Scientist: The target is DNA replication complex GINS protein PSF2, from Embryophyta.

Target sequence: MAGQSDPHLTLFSAEEIEFVAEDEMVEIVPNMRMDSLNLICGDYGPFYPQIATEVPLWLAIALKKRGKCAIRPPEWMSVEKLTQTLEAERESQGSFQILPFHYVEMSKLLFDHARDDVPDMYLVRSLIEDIRDVRFHKVETSLESIDTRTSAVKGLLVL

Starting minibinder sequence: LSRLERLKARPVWRLKKMYLFPAENASKEFKERLKRIFEEAERKAGEFDTADEAIEFVLDKLLAN

Predicted structure:
């Protein structure tokens, strides 16, 4: 009875996955003074030019779209860190390296809305895609080792 | 919310709208400002094609100055 409605067994829509990724905290650098936002989800600001602060990604994107901040990509998204993660992911057979749960969706939002804030954006994108592909292959291999060989199994990968 | 509004509400839309509500301890001035912004958005509801457009309108007003 417990666990019959386990949320991990429910597929999320693309909009639901994107929205959950928008809750991740990211650092911004405002380019102007802005008053506090005292919202039910959190208190943000006041904002001062050139003084970095953390906000949820949805707010970072909203401010960036209006020309009011630069977004600092998270440290895990640097070329150096992603290269290290990819190599470690390839060397590990039975585990995944530490990344934010929604790292693919976070990166997509930053590429779409703040690409000028992501140094070497195309390389960063390629590294993230490679990491996702390695993780996908590990899941495929694990499912094959438990003797599950239908192509329908490949459609159940939600990480 | 009315039953029709609940049927029209998508989970993502509902969550995004809730994130723009004022904190209980927010100043009276901020609460009134945000209330007026949402009232204006409701009056313009027929001009929006999607829920995202309505949210963008609220953000335009909230993040101005």
């Amino acid at each position: 009875m417990a666990g019959q409605s386990d949320p991990h067994l429910t597929l999320f829509s693309a909009e639901e996955i994107e929205f959950v990724a928008e809750d991740e905290m990211v650092e911004i650098v405002p380019n102007m003074r802005m008053d506090s936002l005292n919202l039910i989800c959190g208190d943000y600001g006041p904002f001062y030019p050139q003084i970095a602060t953390e906000v949820p990604l949805w707010l970072a994107i909203a401010l960036k779209k209006r020309g009011k901040c630069a977004i600092r990509p998270p440290e895990w998204m640097s070329v150096e860190k992603l290269t290290q993660t990819l190599e470690a992911e390839r060397e590990s057979q039975g585990s995944f390296q530490i990344l934010p749960f929604h790292y693919v969706e976070m990166s997509k939002l930053l590429f779409d809305h703040a690409r000028d804030d992501v140094p070497d954006m195309y390389l960063v994108r390629s590294l993230i895609e490679d990491i996702r592909d390695v993780r996908f292959h590990k899941v495929e291999t694990s499912l094959e080792s438990i003797d599950t060989r239908t192509s329908a199994v490949k459609g159940l990968l939600v990480l | 919310l009315s039953r029709l509004e609940r049927l029209k509400a998508r989970p993502v839309w509902r969550l995004k709208k809730m994130y723009l509500f004022p904190a209980e301890n927010a100043s009276k001035e901020f609460k009134e400002r945000l209330k007026r912004i949402f009232e204006e958005a409701e009056r313009k509801a027929g001009e929006f094609d999607t829920a995202d457009e309505a949210i963008e309108f609220v953000l335009d007003k909230l993040l101005a100055n």

All structures and binding outcomes here are computational predictions, and none has been measured.

With the binder substitution L59Y, does the design become less sticky toward the target?

Colleague: No, it is predicted to become stickier. L59, in the binder's fourth helix, rests against target A62, while tyrosine also reaches target W58 and R66. The larger ring probably covers more of this helical surface. L59Y enters the working design.

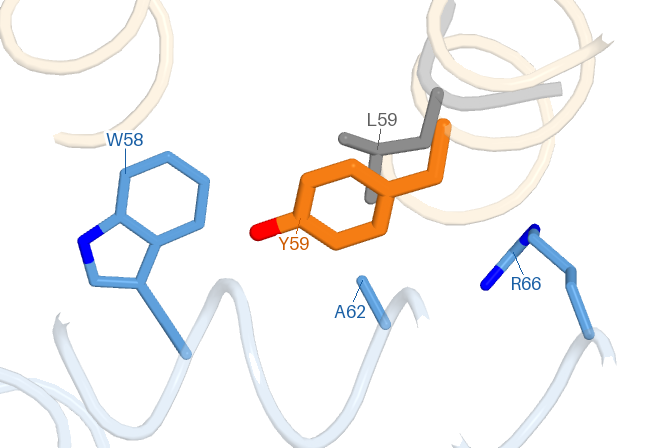
Binder L59Y is shown with the old side chain in gray, the new one in orange, and target W58, A62 and R66 in blue. The close-ups each come from a single predicted structure, whose polar contacts are dashed; some don't hold up in repeat predictions, and the text doesn't count them.

Scientist: Is binding better after E56A and N65I, or not?

Colleague: It is predicted to be far worse. Binder E56, in the fourth helix, forms salt bridges with target K65 and R66, whereas binder N65 only grazes the target. The mutant has no reliable bound structure. Losing the acid is a plausible cause, but the two effects cannot be separated, and neither substitution is kept.

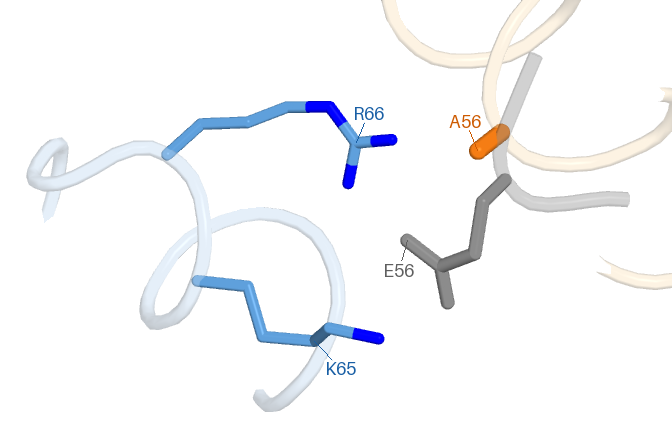
Binder E56A is shown with target K65 and R66.

Scientist: Is the mutant with V12F and K16R an improvement on the working design?

Colleague: No, it is a predicted step backward. In the binder's second helix, V12 sits against target E15, which phenylalanine only brushes. Arginine at 16 keeps the contact with target F19 and adds a salt bridge to E22. Elsewhere, binder R10 loses its bridge to target E15, and binder L63 leaves target L59. Those losses may outweigh the gain, and the pair is dropped.

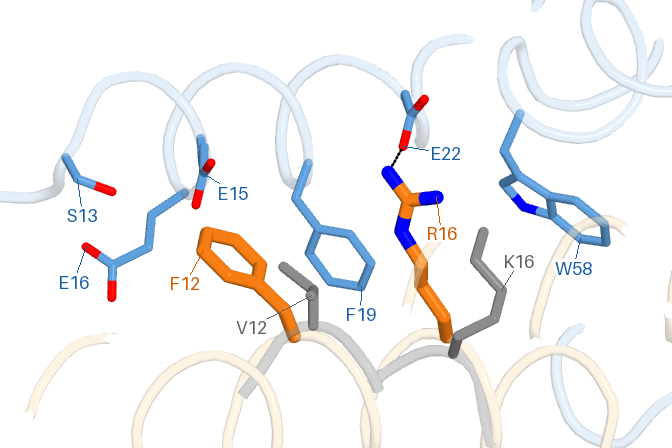
Binder V12F and K16R are shown with target residues including E15, F19 and E22.

Scientist: How does D60W rate: helps, hurts or neutral?

Colleague: It hurts predicted binding badly. Binder D60, in the fourth helix, pairs with the positive charge of target R66. Tryptophan is bulky and uncharged, so it cannot replace that salt bridge, which may be why the mutant cannot be placed with confidence. D60 stays.

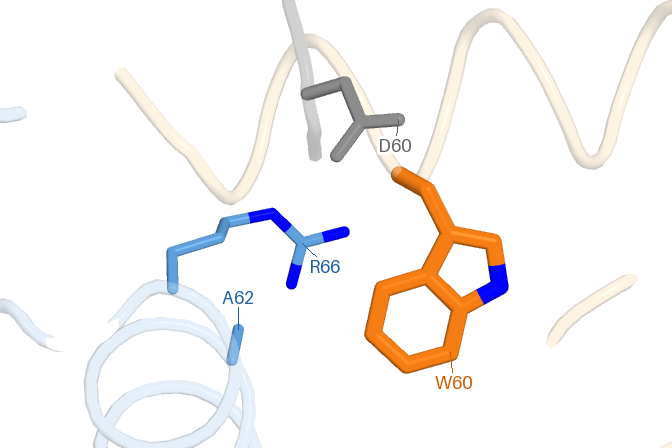
Binder D60W is laid onto the earlier pose beside target A62 and R66.

Scientist: How does M18N alter the way the binder recognises the target?

Colleague: Predicted recognition worsens. Both methionine and asparagine at this second-helix position make only glancing contact with target I40, so the contacts do not explain the decline. The working design keeps M18.

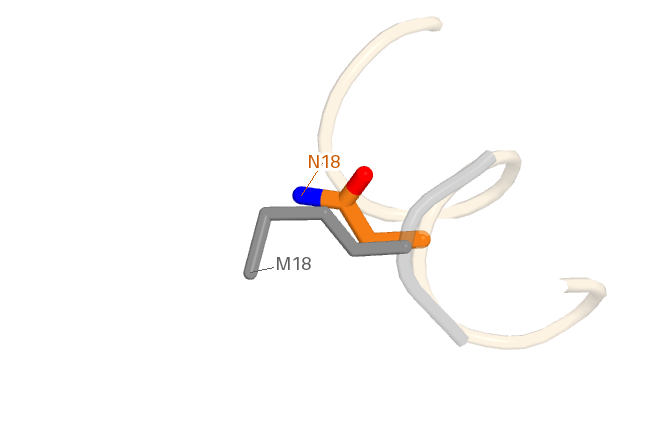
Binder M18N is shown, with no target residue close enough to be drawn.

Scientist: Does Y19R make the binder less sticky?

Colleague: No, it is modelled as stickier. Binder Y19, in the second helix, lies against target F19, D23 and W58. Arginine still packs against F19 and W58, hydrogen-bonds to the F19 backbone, and forms salt bridges with target E22 and D23. Its long stem and charged tip seem to suit a site where aromatic and acidic residues meet. Y19R joins L59Y in the working design.

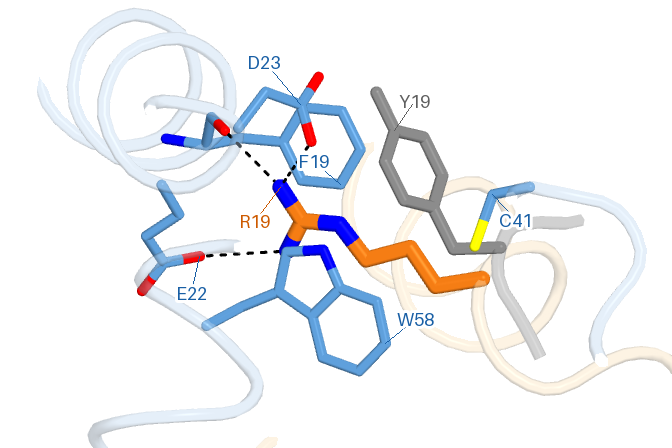
Binder Y19R is shown with target F19, E22, D23, C41 and W58.

Scientist: Is binding better after F21V?

Colleague: Not better; it is predicted to be about the same. Binder F21 lies in a loop, touching target I40 and sharing a backbone-to-backbone hydrogen bond with it. Valine preserves both interactions, which suggests the ring is dispensable. The working design retains F21.

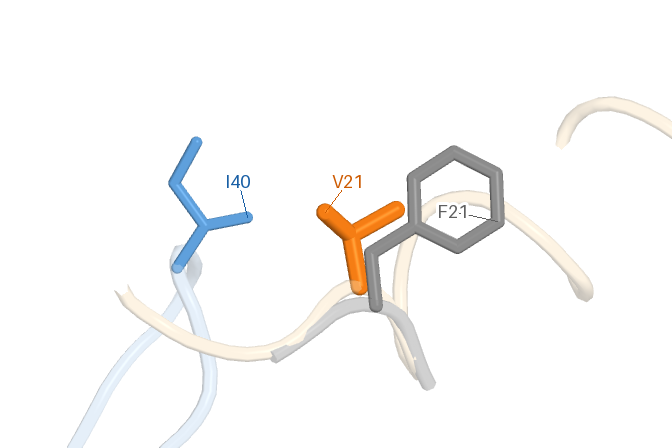
Binder F21V is shown with target I40.

Scientist: Does R10D together with D52K improve on the working design?

Colleague: Yes, it is a predicted improvement. Binder R10, in a loop, gives up its salt bridge to target E15, and aspartate finds no lasting partner. Position 52, in the fourth helix, has no steady target contact before or after. However, binder K16 gains a salt bridge to target E22. The redistributed charge might favor that pairing, but neither substitution can be credited alone. Both are carried forward.

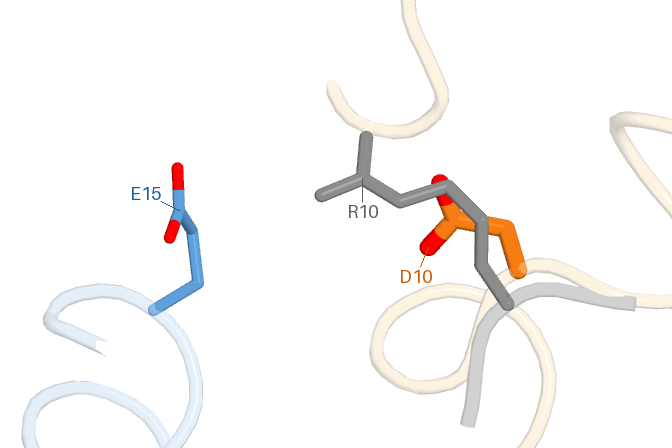
Binder R10D is shown with target E15.

Scientist: Does F21L with S27K help, hurt or make no difference?

Colleague: It hurts severely in the prediction. Both binder positions are in loops, where F21 holds target I40 and S27 has no persistent partner. No dependable bound arrangement emerges for the mutant. Since valine is tolerated at 21, the lysine or the combination may be responsible, though leucine's different shape could also matter. Neither is kept.

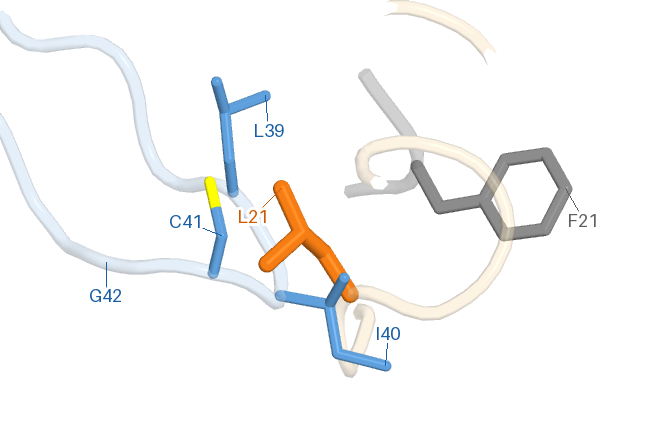
Binder F21L is laid onto the earlier pose beside target L39, I40, C41 and G42.

Scientist: What does P22N do to recognition of the target?

Colleague: Modelled recognition becomes far worse. Binder P22 only skims target N38, L39 and I40, yet without it the binder has no convincing placement. Proline restricts the backbone, so it may hold this loop in shape for the hydrogen bonds made by its neighbors, binder F21 and A23. P22 stays.

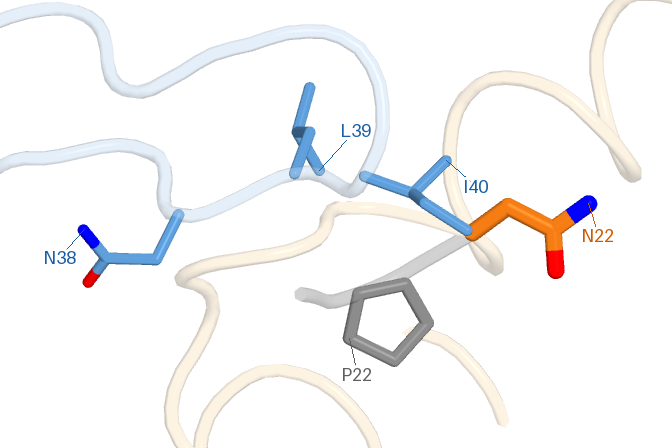
Binder P22N is laid onto the earlier pose beside target N38, L39 and I40.

Scientist: With A26T, is the binder less sticky?

Colleague: No, it is expected to be about equally sticky. Binder A26, in a loop, scarcely reaches target N38. Threonine packs against that residue, but the closer contact brings no clear benefit, and the working design keeps alanine.

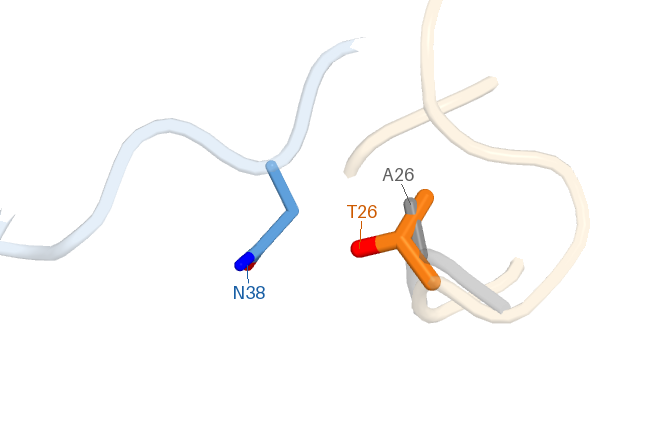
Binder A26T is shown with target N38.

Scientist: Is binding better after R19Q and A23I, or not?

Colleague: Predicted binding is much worse. The binder shifts, and neither new residue holds a steady target contact. Binder R19's packing and salt bridges disappear, as does the bridge from binder K16 to target E22. In the loop, position 23 loses its backbone hydrogen bond to target N38 and its packing against N38 and L39. Lost charge, crowding by isoleucine or both could be responsible. The pair is discarded.

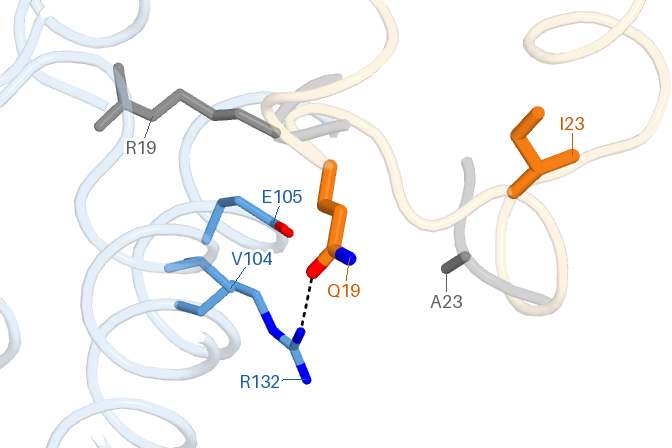
Binder R19Q and A23I are shown with the old binder laid onto the new pose, near target V104, E105 and R132.

Scientist: Is the F21W mutant an improvement on the working design?

Colleague: No, the two are predicted to be roughly equal. Tryptophan keeps the backbone bond and packing with target I40, although binder A23 no longer packs against target N38. With valine, phenylalanine and tryptophan faring alike, the backbone bond probably matters more here than side-chain size. F21 remains.

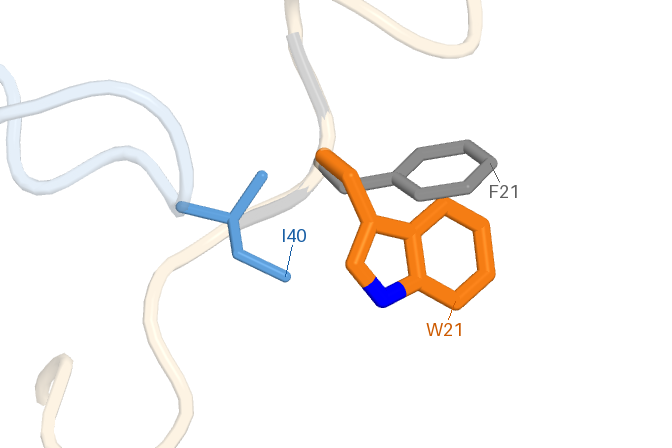
Binder F21W is shown with target I40.

Scientist: How do you rate A23I combined with E56A?

Colleague: It hurts predicted binding greatly. Binder A23 normally fits against the target strand at N38 and L39, and binder E56 bridges to target K65 and R66. The mutant yields no trustworthy complex. Each substitution also appears in another strongly unfavorable pair, but neither appears alone, so their shares of the loss are unknown. Neither is adopted.

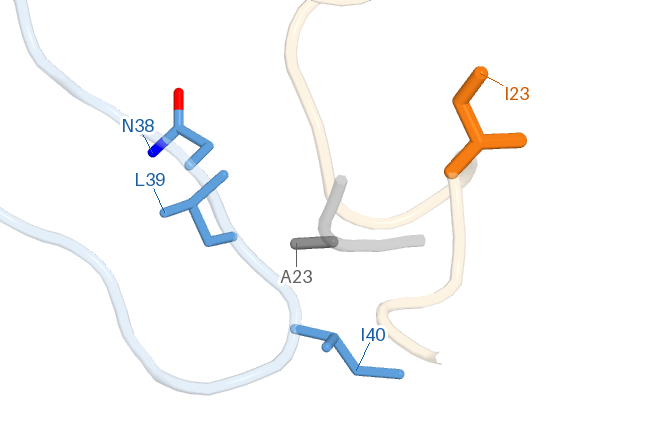
Binder A23I is laid onto the earlier pose beside target N38, L39 and I40.

Scientist: How does Y59A change recognition?

Colleague: Computed recognition worsens. Binder Y59 lies against target W58 and A62, while alanine merely brushes R66. Other contacts rearrange: binder L63 trades target L59 for L37, binder A23 stops packing against target N38, and binder K16 gains a bridge to target E18. As with L59Y, the result suggests that reaching target W58 is useful. Y59 stays.

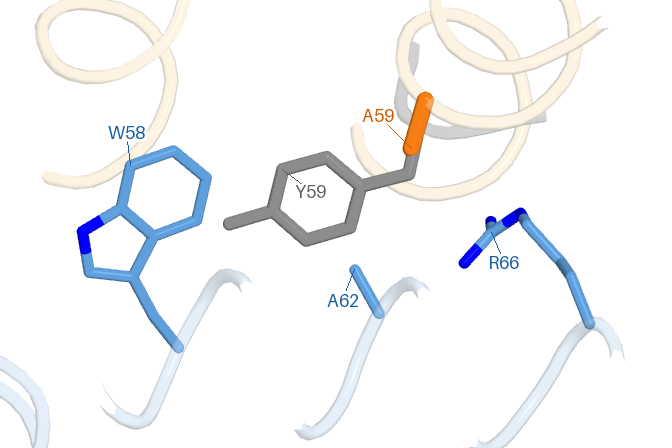
Binder Y59A is shown with target W58, A62 and R66.

Scientist: Does K16I leave the binder less sticky?

Colleague: No, predicted stickiness is about the same. Isoleucine keeps the packing against target F19 but cannot form the salt bridge to E22. Binder R19 also loses its bridge to target D23, and binder A23 its packing against target N38. Nonpolar contact with target F19 may be enough at this position. The working design keeps K16.

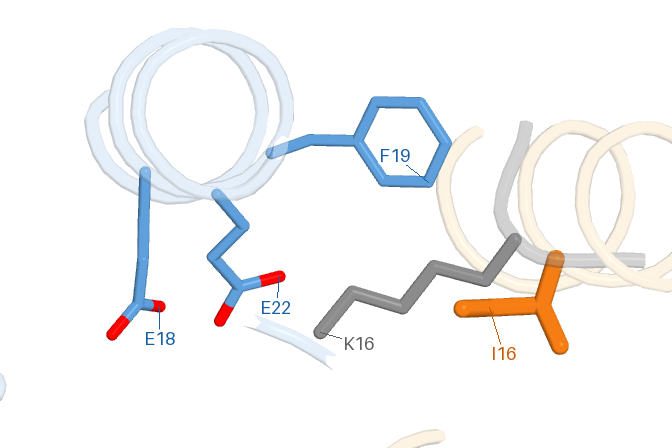
Binder K16I is shown with target E18, F19 and E22.

Scientist: Is binding better with L20V and A26Q?

Colleague: No, it is computed to be far worse. Valine in the binder's second helix still touches target W58, and glutamine, like alanine, only grazes target N38. Binder F30 loses contact with N38, while binder K16 gains a bridge to target E18. These modest changes do not explain so large a drop. Both substitutions are left out.

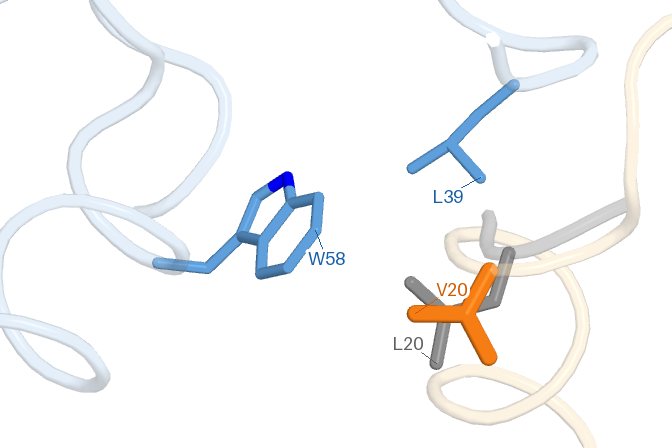
Binder L20V is shown with target L39 and W58.

Scientist: Does A26Y with Y59F improve on the working design?

Colleague: No, it is predicted to be a large step backward. Tyrosine at 26 packs against target N38 and hydrogen-bonds to it, and phenylalanine at 59 keeps target W58 and A62 while adding R66. Yet binder A23 loses its packing against target N38, and binder L63 against target L59. Bulk in the loop or the missing hydroxyl at 59 might disturb the fit, but the cause is unresolved. Neither is kept.

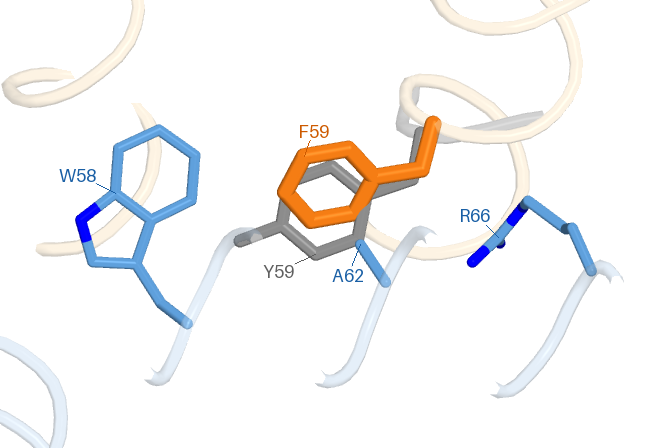
Binder Y59F is shown with target W58, A62 and R66.

Scientist: Which design comes out best overall?

Colleague: The one carrying R10D, Y19R, D52K and L59Y. It is predicted to bind far better than the start, and its interface is modelled with confidence.

Final sequence: LSRLERLKADPVWRLKKMRLFPAENASKEFKERLKRIFEEAERKAGEFDTAKEAIEFVYDKLLAN

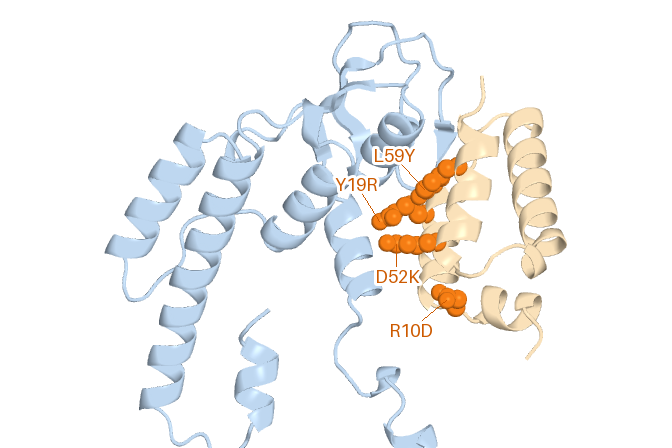
The final complex is shown with the target in pale blue, the binder in pale orange, and side chains that differ from the start as orange spheres.

Scientist: What does this target want from a binder?

Colleague: The predictions favor arginine at binder position 19, meeting target E22 and D23 while packing against F19 and W58, and tyrosine at 59, covering target W58 and A62. They also favor acids at 56 and 60, facing target K65 and R66, with the more direct evidence for 60.

Along the target's N38 to I40 stretch, they favor backbone hydrogen bonds from binder positions 21 and 23, with proline between them and probably a small residue at 23. Binder L15, L20, F30, L62 and L63 supply nonpolar packing, though none is varied alone. There is some freedom for valine or tryptophan at 21, isoleucine at 16 and threonine at 26.

The predictions argue against asparagine at 18 or 22, alanine at 59 and tryptophan at 60, as well as the unfavorable pairs, whose members cannot be judged separately. They favor preserving the surrounding fit, since an added salt bridge or hydrogen bond can accompany worse predicted binding when other contacts are lost.